A binder for this site on a carrier domain-containing protein from Actinomycetes has to cover a largely hydrophobic surface that is interrupted by serines, acidic side chains and backbone polar groups. Burying the nonpolar part is generally favorable, but any polar group covered along with it gives up water and needs a new partner. The structures and outcomes described here are all computed, and none of the binding has been measured.

Target sequence: MWSHGGRRENGVPESNVLDEVVRLIVEVVGEDVLVGIEITPATTFSDDLGLESIEFVALADRLRERYGDKVDLVAFLGEMDIDQIMAMTVGRLVDHIEARPVVSTG

Starting binder sequence: SEDEALEKAKEILYGFWDRIAKLIPEEEREEMKKIFEEFLEENPELLAKIYKEDPKKAEFYFALLFLKHIAQKKNQ

Computed backbone of the complex, before any changes:
């Protein structure tokens, strides 16, 4: 069985969004801060990563550069209630990115 | 005390405002500052409660709650 794929595919390369989000988190906070920490979908930005607000803003900006304007984390926060924000996980962010419409910019 | 917690929360939020204000186009900055001050005035008991319960995480929570507040105002 052989599969054909054009180079003009609409999706992100076969690497998953989780891997990219993890990579960007490491870039923003630094590997030294993350020693002994494994980032999984269950990892929380607050309790587990101890992310500062400026680091979250930097992460949001890098995600927008990578995935386009559909990744609007201010609008994403606007859809969440306070309990969801306080308990926000890496997986919740990944789900938001993966749920974006399949369009030419994405 | 609750008064002290509110003062600490305001210090945190004004610090965050100072960092993001320069990212806001100059012509929008006054309107956005008004929205920021409304957020502070509408939520004093919540802000004090969050700071008292988790002062180490408060900065992160306050900033994200303000960003959420901005999103809600933009949709109106």
């Amino acid at each position: 069985m052989w599969s054909h794929g054009g180079r003009r595919e609409n999706g992100v390369p076969e690497s998953n969004v989780l891997d990219e989000v993890v990579r960007l988190i490491v870039e923003v906070v630094g590997e030294d801060v993350l020693v002994g920490i494994e980032i999984t979908p269950a990892t929380t930005f607050s309790d587990d990563l101890g992310l500062e607000s400026i680091e979250f803003v930097a992460l949001a900006d890098r995600l927008r550069e990578r995935y386009g304007d559909k990744v609007d984390l201010v609008a994403f926060l606007g859809e969440m209630d306070i309990d969801q924000i306080m308990a926000m996980t890496v997986g919740r962010l990944v789900d938001h990115i993966e749920a974006r419409p399949v369009v030419s910019t994405g | 005390s609750e008064d002290e917690a509110l003062e600490k929360a305001k210090e945190i939020l004004y610090g965050f405002w100072d960092r993001i204000a320069k990212l806001i186009p100059e012509e929008e900055r006054e309107e956005m500052k008004k929205i920021f001050e409304e957020f502070l005035e509408e939520n004093p008991e919540l802000l004090a409660k969050i700071y008292k319960e988790d002062p180490k995480k408060a900065e992160f929570y306050f900033a994200l709650l303000f960003l959420k507040h901005i999103a809600q105002k933009k949709n109106q």

The 76-residue binder meets the target mainly through its third helix, with additional contacts from the first two. Each mutant is made from the incumbent, the best design up to that point, and is compared with it. Edited positions always belong to the binder.

The first mutant carries Y to F at position 61 and K to Q at position 68, both in helix 3. Y61 hydrogen-bonds to target S46 and touches M86, while K68 lies along target L77, G78 and I85 and bonds to the backbone of G78 and M80. Predicted binding is greatly weakened relative to the incumbent, which stays. The mutant cannot be placed reliably on the target. Losing the hydroxyl or the lysine's reach and charge could be responsible, but the two are not separated.

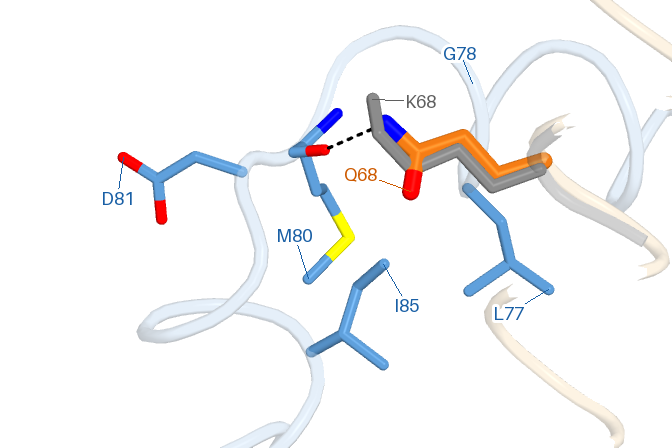
K to Q at position 68 near target L77, G78, M80, D81 and I85, with the old side chain gray, the new one orange and target residues blue. Throughout, dashed lines are the polar contacts of just the one model drawn; the text counts only contacts that most of the models share.

The next edits are I to L at position 20, in helix 1, and A to G at position 63, in helix 3. I20 has no persistent target contact, and A63 rests against target S53. The modelled interaction gains strength, and this mutant becomes the incumbent. L20 grazes target I54 and V57, and G63 only brushes S53. Binder F16 now reaches I54, and binder R19 forms a salt bridge with target E52. Helix 1 may be seated better, though neither edit can be credited alone.

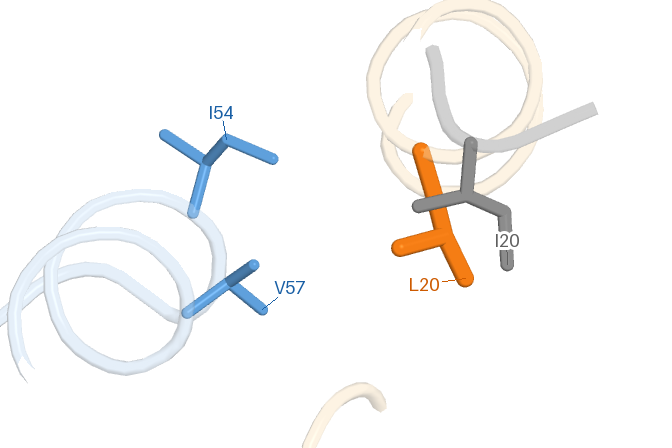
I to L at position 20, with target I54 and V57.

R to M at position 19 replaces the arginine that pairs with target E52 and leans on I54. Predicted recognition of the target is poorer, and R19 is retained. Methionine preserves the I54 contact but has no charge, so the missing salt bridge is the likely cost.

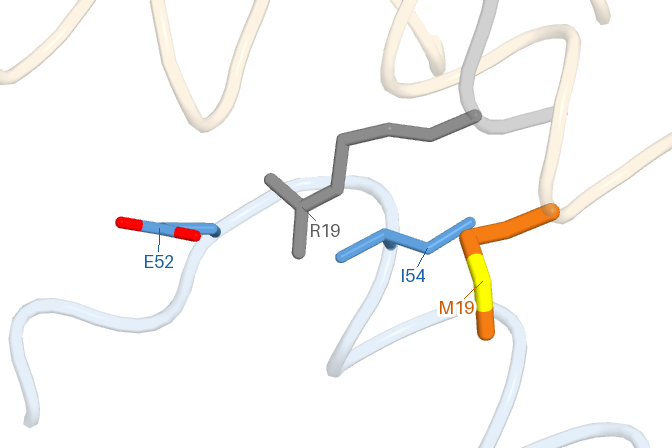
R to M at position 19, with target E52 and I54.

Another helix 1 mutant combines F to W at position 16 with L to M at position 20. F16 sits against target S53 and I54, and L20 lightly touches I54 and V57. The pair is predicted to reduce binding and is dropped. W16 hydrogen-bonds to S53 but leaves I54, M20 makes no lasting contact, and binder R19 loses both E52 and I54. One new hydrogen bond apparently does not repay this wider loosening.

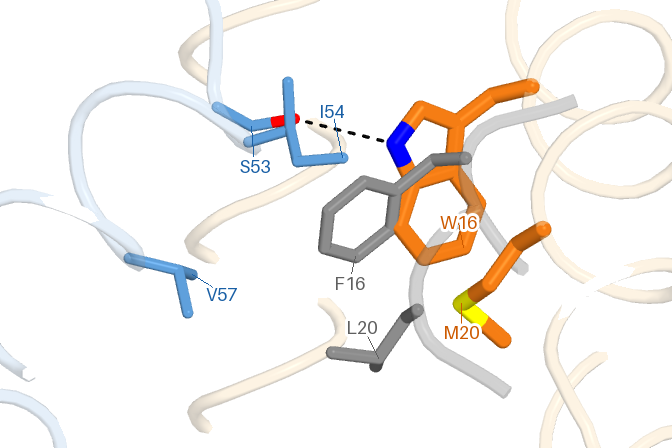
F to W at position 16 and L to M at position 20, with target S53, I54 and V57.

K to S at position 68 shortens the side chain that spans target L77 and I85 and bonds to the G78 and M80 backbone. Computed binding is about steady, and the incumbent keeps K68. Serine touches L77 and hydrogen-bonds to its backbone. That substitute bond may compensate, which suggests that a positive charge is not essential here.

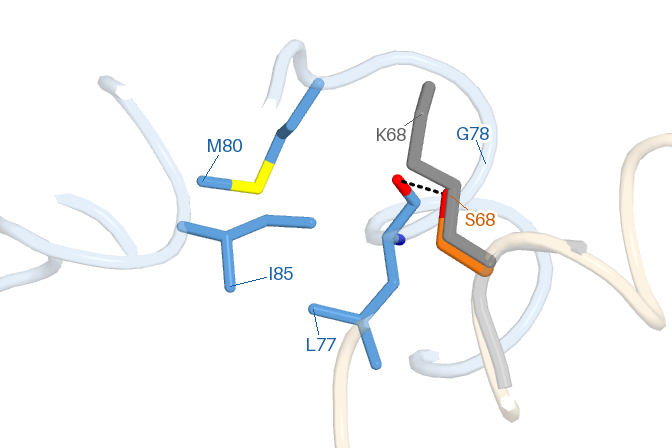
K to S at position 68, with target L77, G78, M80 and I85.

Three edits then come together in helix 3: E to Q at position 59, G to N at position 63 and K to T at position 68. E59 hydrogen-bonds to the side chain and backbone of target S53, G63 lies just beside that serine, and K68 has the contacts just described. Predicted binding is much weaker than the incumbent's, and none of the edits is kept. No dependable bound arrangement emerges. Asparagine may crowd S53, but there are no contacts from which to judge.

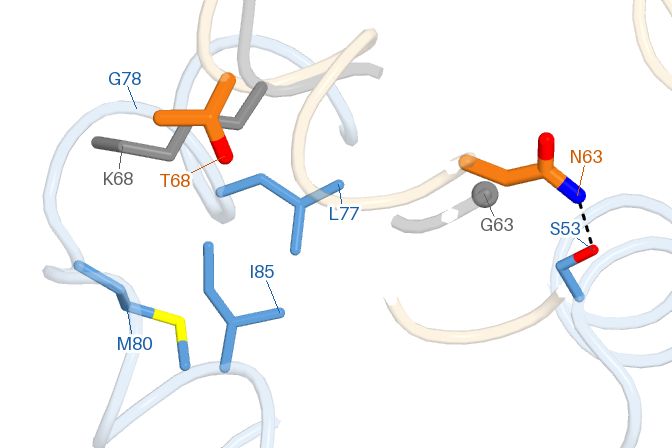
K to T at position 68 and G to N at position 63, with target S53, L77, G78, M80 and I85.

L to Q at position 65 puts an amide where leucine meets target I82. The modelled interaction loses strength, so L65 stays. Glutamine still touches I82, as binder Y61 now does, but binder F60 loses target F56, L64 loses L77, and K68 loses its bond to G78. A polar group is a poor match for isoleucine and seems to unsettle helix 3 more broadly.

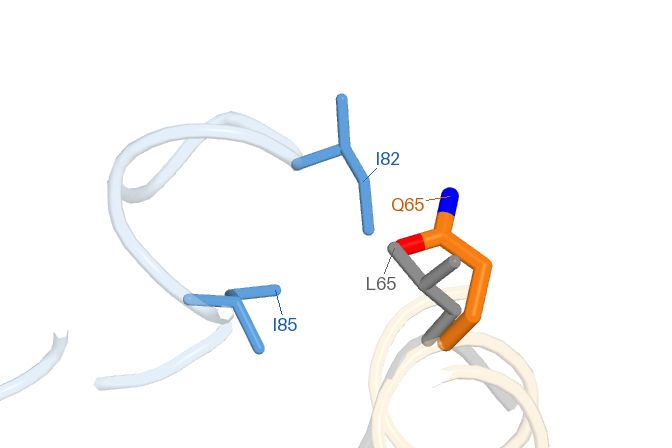
L to Q at position 65, with target I82 and I85.

E to G at position 59 removes the side chain that touches and hydrogen-bonds to target S53. Predicted recognition improves, and G59 enters the incumbent. The glycine backbone bonds to S53, including its main chain, and the backbones of binder G63 and L64 gain bonds to the same serine. Binder K57 and K68 give up some packing. Glycine probably lets S53 settle close against helix 3, and removing a negative charge near target E52 may also help.

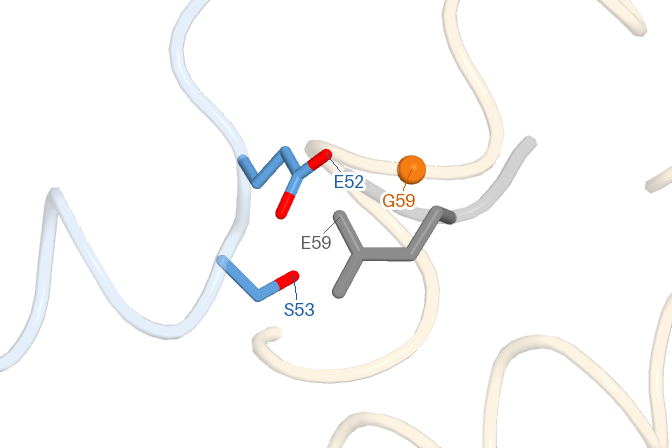
E to G at position 59, with target E52 and S53.

K to G at position 57 edits a helix 3 lysine that forms a salt bridge with target D47, touches S46 and M86, and bonds to the M86 backbone. The edit is predicted to enhance binding and is carried forward. G57 merely skims S46. Binder D54 gains contact with M86 but comes near the like-charged D47, K68 regains I85, and L64 loses its bond to S53. These contacts do not readily explain the gain, although relief of crowding is possible.

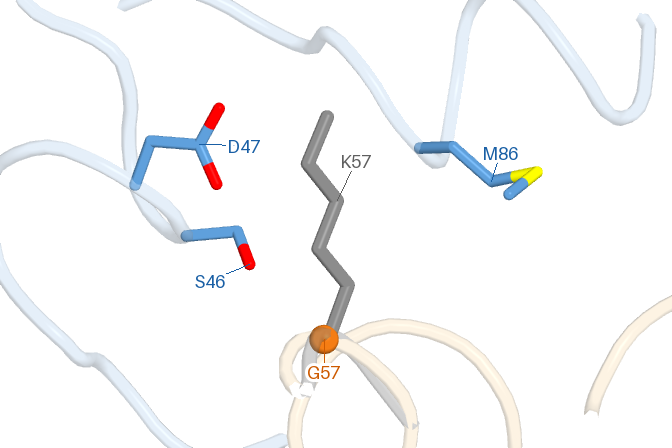
K to G at position 57, with target S46, D47 and M86.

The following mutant has L to I at position 64 and L to V at position 67. L64 nestles among target S53, F56, L77 and I85, and L67 touches L73 and L77. Computed binding is far lower, and both leucines stay. I64 keeps most of its hydrophobic neighbors and bonds to S53 through its backbone, but V67 makes only glancing contacts. Both replacements are beta-branched and less suited to a helix than leucine, so shape and helix stability may each contribute.

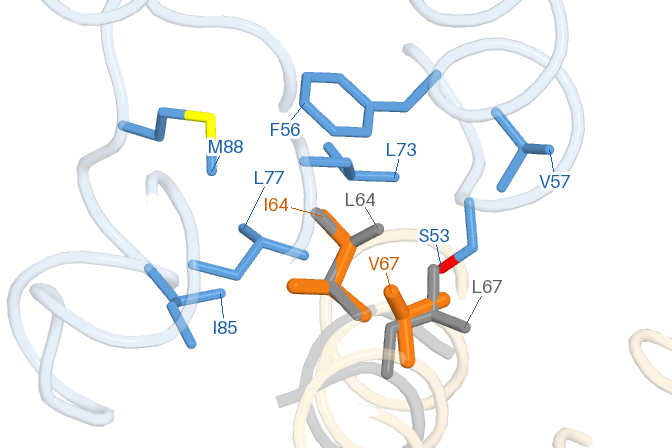
L to I at position 64 and L to V at position 67, with target S53, F56, V57, L73, L77, I85 and M88.

I to V at position 50 trims a helix 2 residue that contacts target I82. Predicted binding is essentially unchanged, and I50 remains. Valine touches both I82 and M86, so this spot appears to accept either aliphatic side chain.

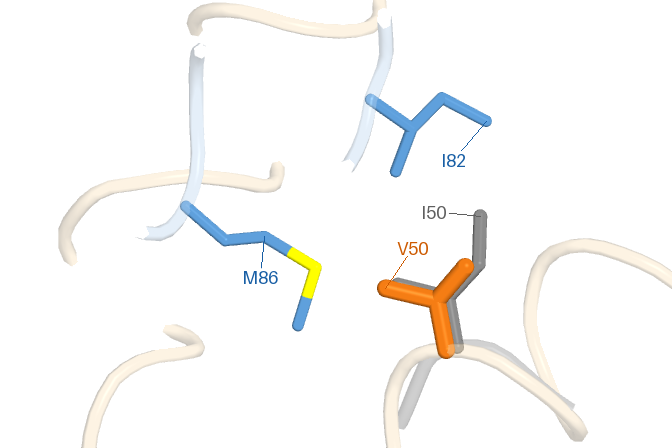
I to V at position 50, with target I82 and M86.

The next mutant joins F to L at position 60, G to M at position 63 and L to I at position 67. F60 is surrounded by target F45, S46, L51, F56 and M88, the backbones of F60 and G63 bond to S53, and L67 meets L73 and L77. The modelled interaction loses a great deal of strength, and the incumbent stands. L60 retains only F56, M63 presses on S53 and V57 without the backbone bond, and I67 retains only L77. Binder F16 also loses its contacts. An underfilled pocket and new bulk over S53 are both plausible causes.

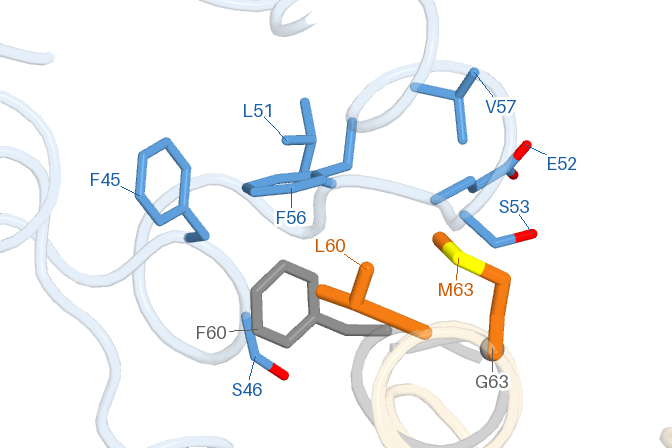
F to L at position 60 and G to M at position 63, with target F45, S46, L51, E52, S53, F56 and V57.

R to L at position 19 revisits the arginine, which in the present incumbent touches target I54 but no longer pairs with E52. Predicted recognition is about equal, and R19 stays. Leucine keeps the I54 contact, and binder I50 picks up M86. Unlike the earlier methionine, leucine has no salt bridge to forfeit, which may account for the different result.

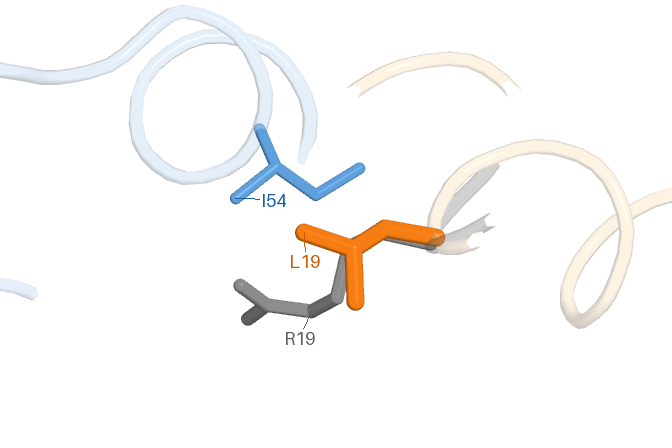
R to L at position 19, with target I54.

A further mutant carries E to R at position 41, Y to N at position 61 and I to V at position 70. E41, in helix 2, has no regular target contact, Y61 now touches only M86, and I70 grazes V74. The combination is predicted to enhance binding, and all three edits join the incumbent. Each new residue has much the same contacts as the old one. Elsewhere, binder I50 reaches M86, L64 recovers its backbone bond to S53, and K68 touches target D81 while losing its bond to G78. The benefit seems indirect and cannot be assigned to one edit.

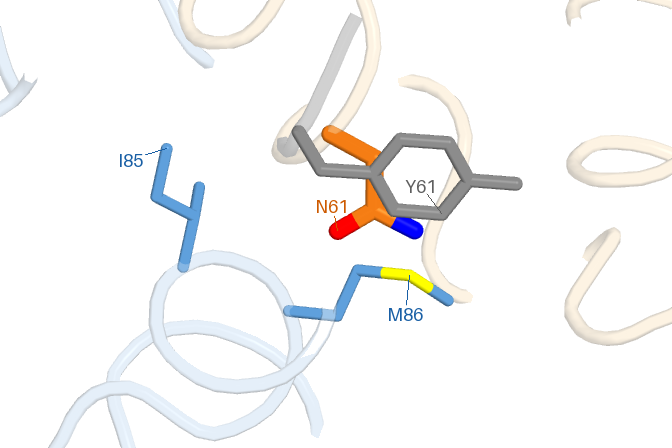
Y to N at position 61, with target I85 and M86.

F to W at position 16 is next combined with F to M at position 60 and N to S at position 61. F16 covers target S53, I54 and V57, F60 occupies the pocket around F45 and F56, and N61 touches M86. Computed binding is much lower, and the edits are discarded. W16 bonds to S53 but misses V57, M60 loses S46 and M88, and S61 only brushes I85 and M86. Binder G59 also loses its bonds to S53. As before, tryptophan's hydrogen bond comes with losses nearby, though any of the edits could contribute.

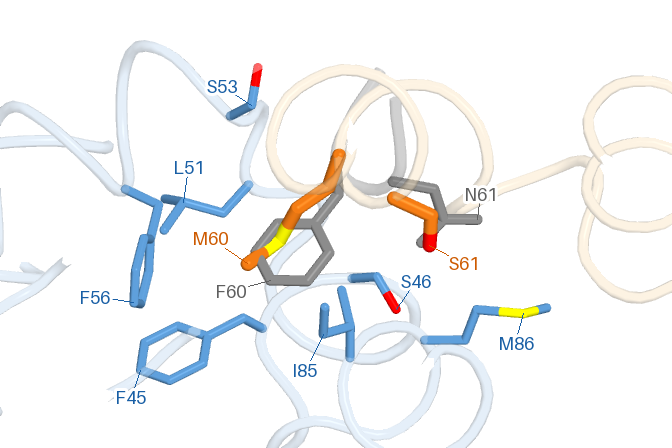
F to M at position 60 and N to S at position 61, with target F45, S46, L51, S53, F56, I85 and M86.

L to F at position 64 enlarges the residue lying among target S53, F56, L77 and I85, whose backbone also bonds to S53. Predicted binding is sharply weakened, so L64 stays. Phenylalanine keeps those neighbors and adds M88, but the backbone bond disappears, and binder L46 and I50 part from target I82 and M86. The ring is probably too large and levers helix 2 away.

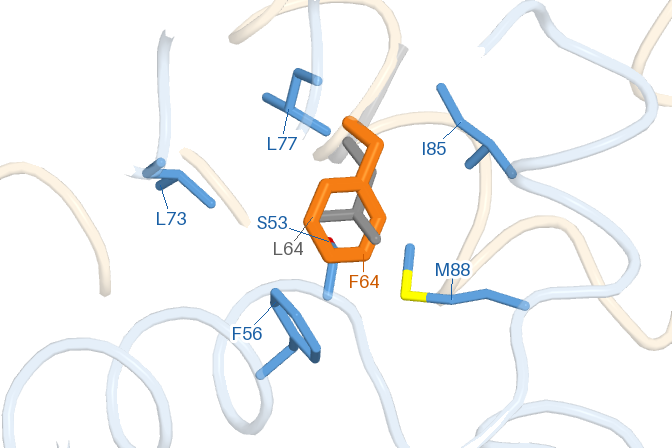
L to F at position 64, with target S53, F56, L73, L77, I85 and M88.

Another mutant contains N to L at position 61, L to E at position 67 and V to L at position 70. The original residues touch target M86, L77 and, lightly, V74, respectively. The modelled interaction loses much of its strength, and the incumbent is kept. L61 spreads over I82, I85 and M86, but E67 leaves L77 for V57, L70 makes no stable contact, and binder K68 loses D81 and I85. A carboxylate among hydrophobic residues is a likely liability, although it is not tested alone.

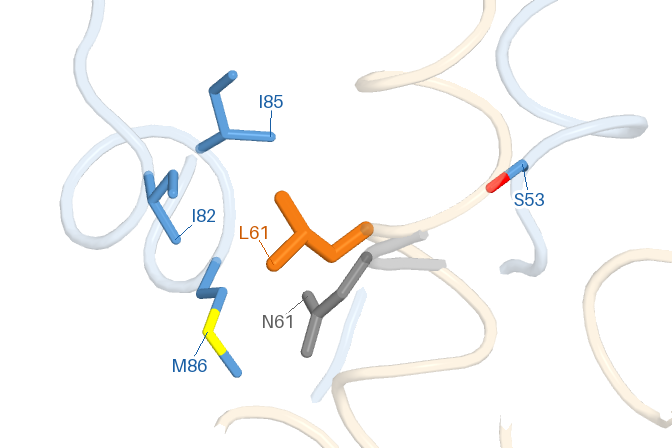
N to L at position 61, with target S53, I82, I85 and M86.

D to L at position 54 changes a loop residue that touches target M86 and sits near the like-charged D47. Predicted recognition is poorer, and D54 is retained. Leucine keeps M86 and removes the charge repulsion, while binder K68 loses D81. The contacts explain little, and aspartate may instead be supporting the loop's shape.

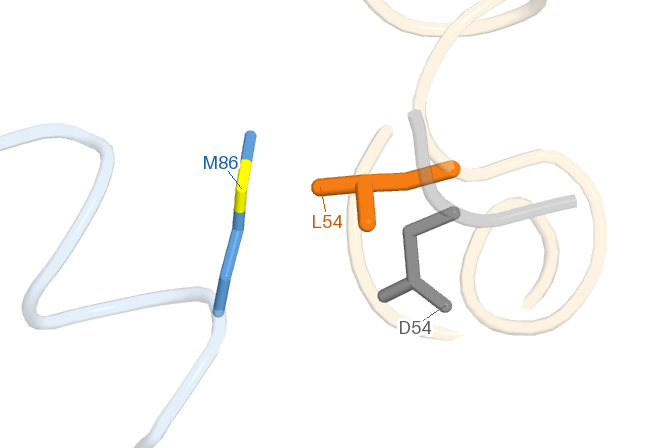
D to L at position 54, with target M86.

F to L at position 16 is paired with K to L at position 68. F16 covers target S53, I54 and V57, and K68 contacts L77, D81 and I85 and bonds to the M80 backbone. The pair is predicted to reduce binding greatly and is not kept. L16 makes only faint contact with S53, and L68 touches L77 and G78 without a hydrogen bond. Binder G59, F60 and G63 also lose backbone bonds to S53. Both the lost ring and the lost hydrogen-bond donor may matter.

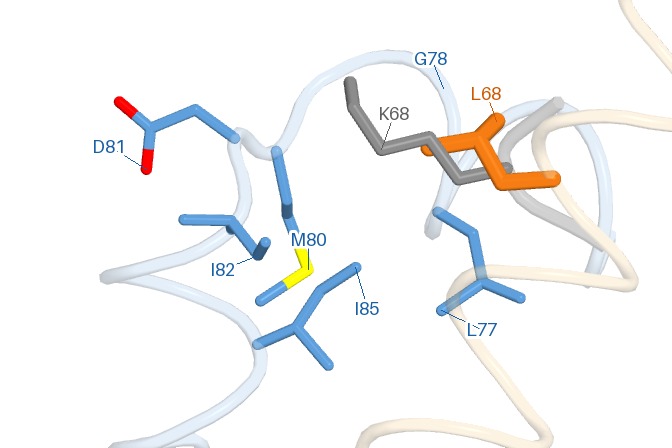
K to L at position 68, with target L77, G78, M80, D81, I82 and I85.

The best design overall is the incumbent, which differs from the start by L20, R41, G57, G59, N61, G63 and V70. It is predicted to bind far better than the starting design, and its interface is modelled with confidence.

Final binder sequence: SEDEALEKAKEILYGFWDRLAKLIPEEEREEMKKIFEEFLRENPELLAKIYKEDPKGAGFNFGLLFLKHVAQKKNQ

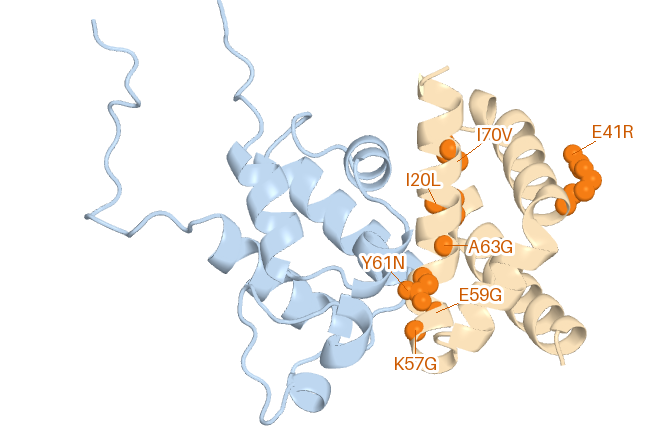
The whole final complex, with the target pale blue, the binder pale orange and the side chains that differ from the start shown as orange spheres.

For this target, the predictions favor a helix that brings its backbone close to S53, with glycine at binder positions 59 and 63 and also at nearby 57. Binder F60 fills the pocket of target F45, L51, F56 and M88, and L64 fits among F56, L77 and I85. Around them, binder F16 covers target I54 and V57, L67 meets L77, and aliphatic residues at 46, 50 and 65 cover I82 and M86. Position 68 appears to suit a side chain that can hydrogen-bond to the target backbone, as lysine and serine do. Arginine at 19 seems most useful when it reaches target E52. The evidence for 16, 60, 63 and 67 comes only from combined edits and is less certain.

The predictions disfavor phenylalanine at 64, glutamine at 65 and leucine in place of D54, each tested alone. More tentatively, they disfavor bulk at 63, replacement of either F16 or F60, and charge or beta-branching at 67. Overall, a close, uncrowded fit around target S53 appears to count for more than additional side-chain contacts.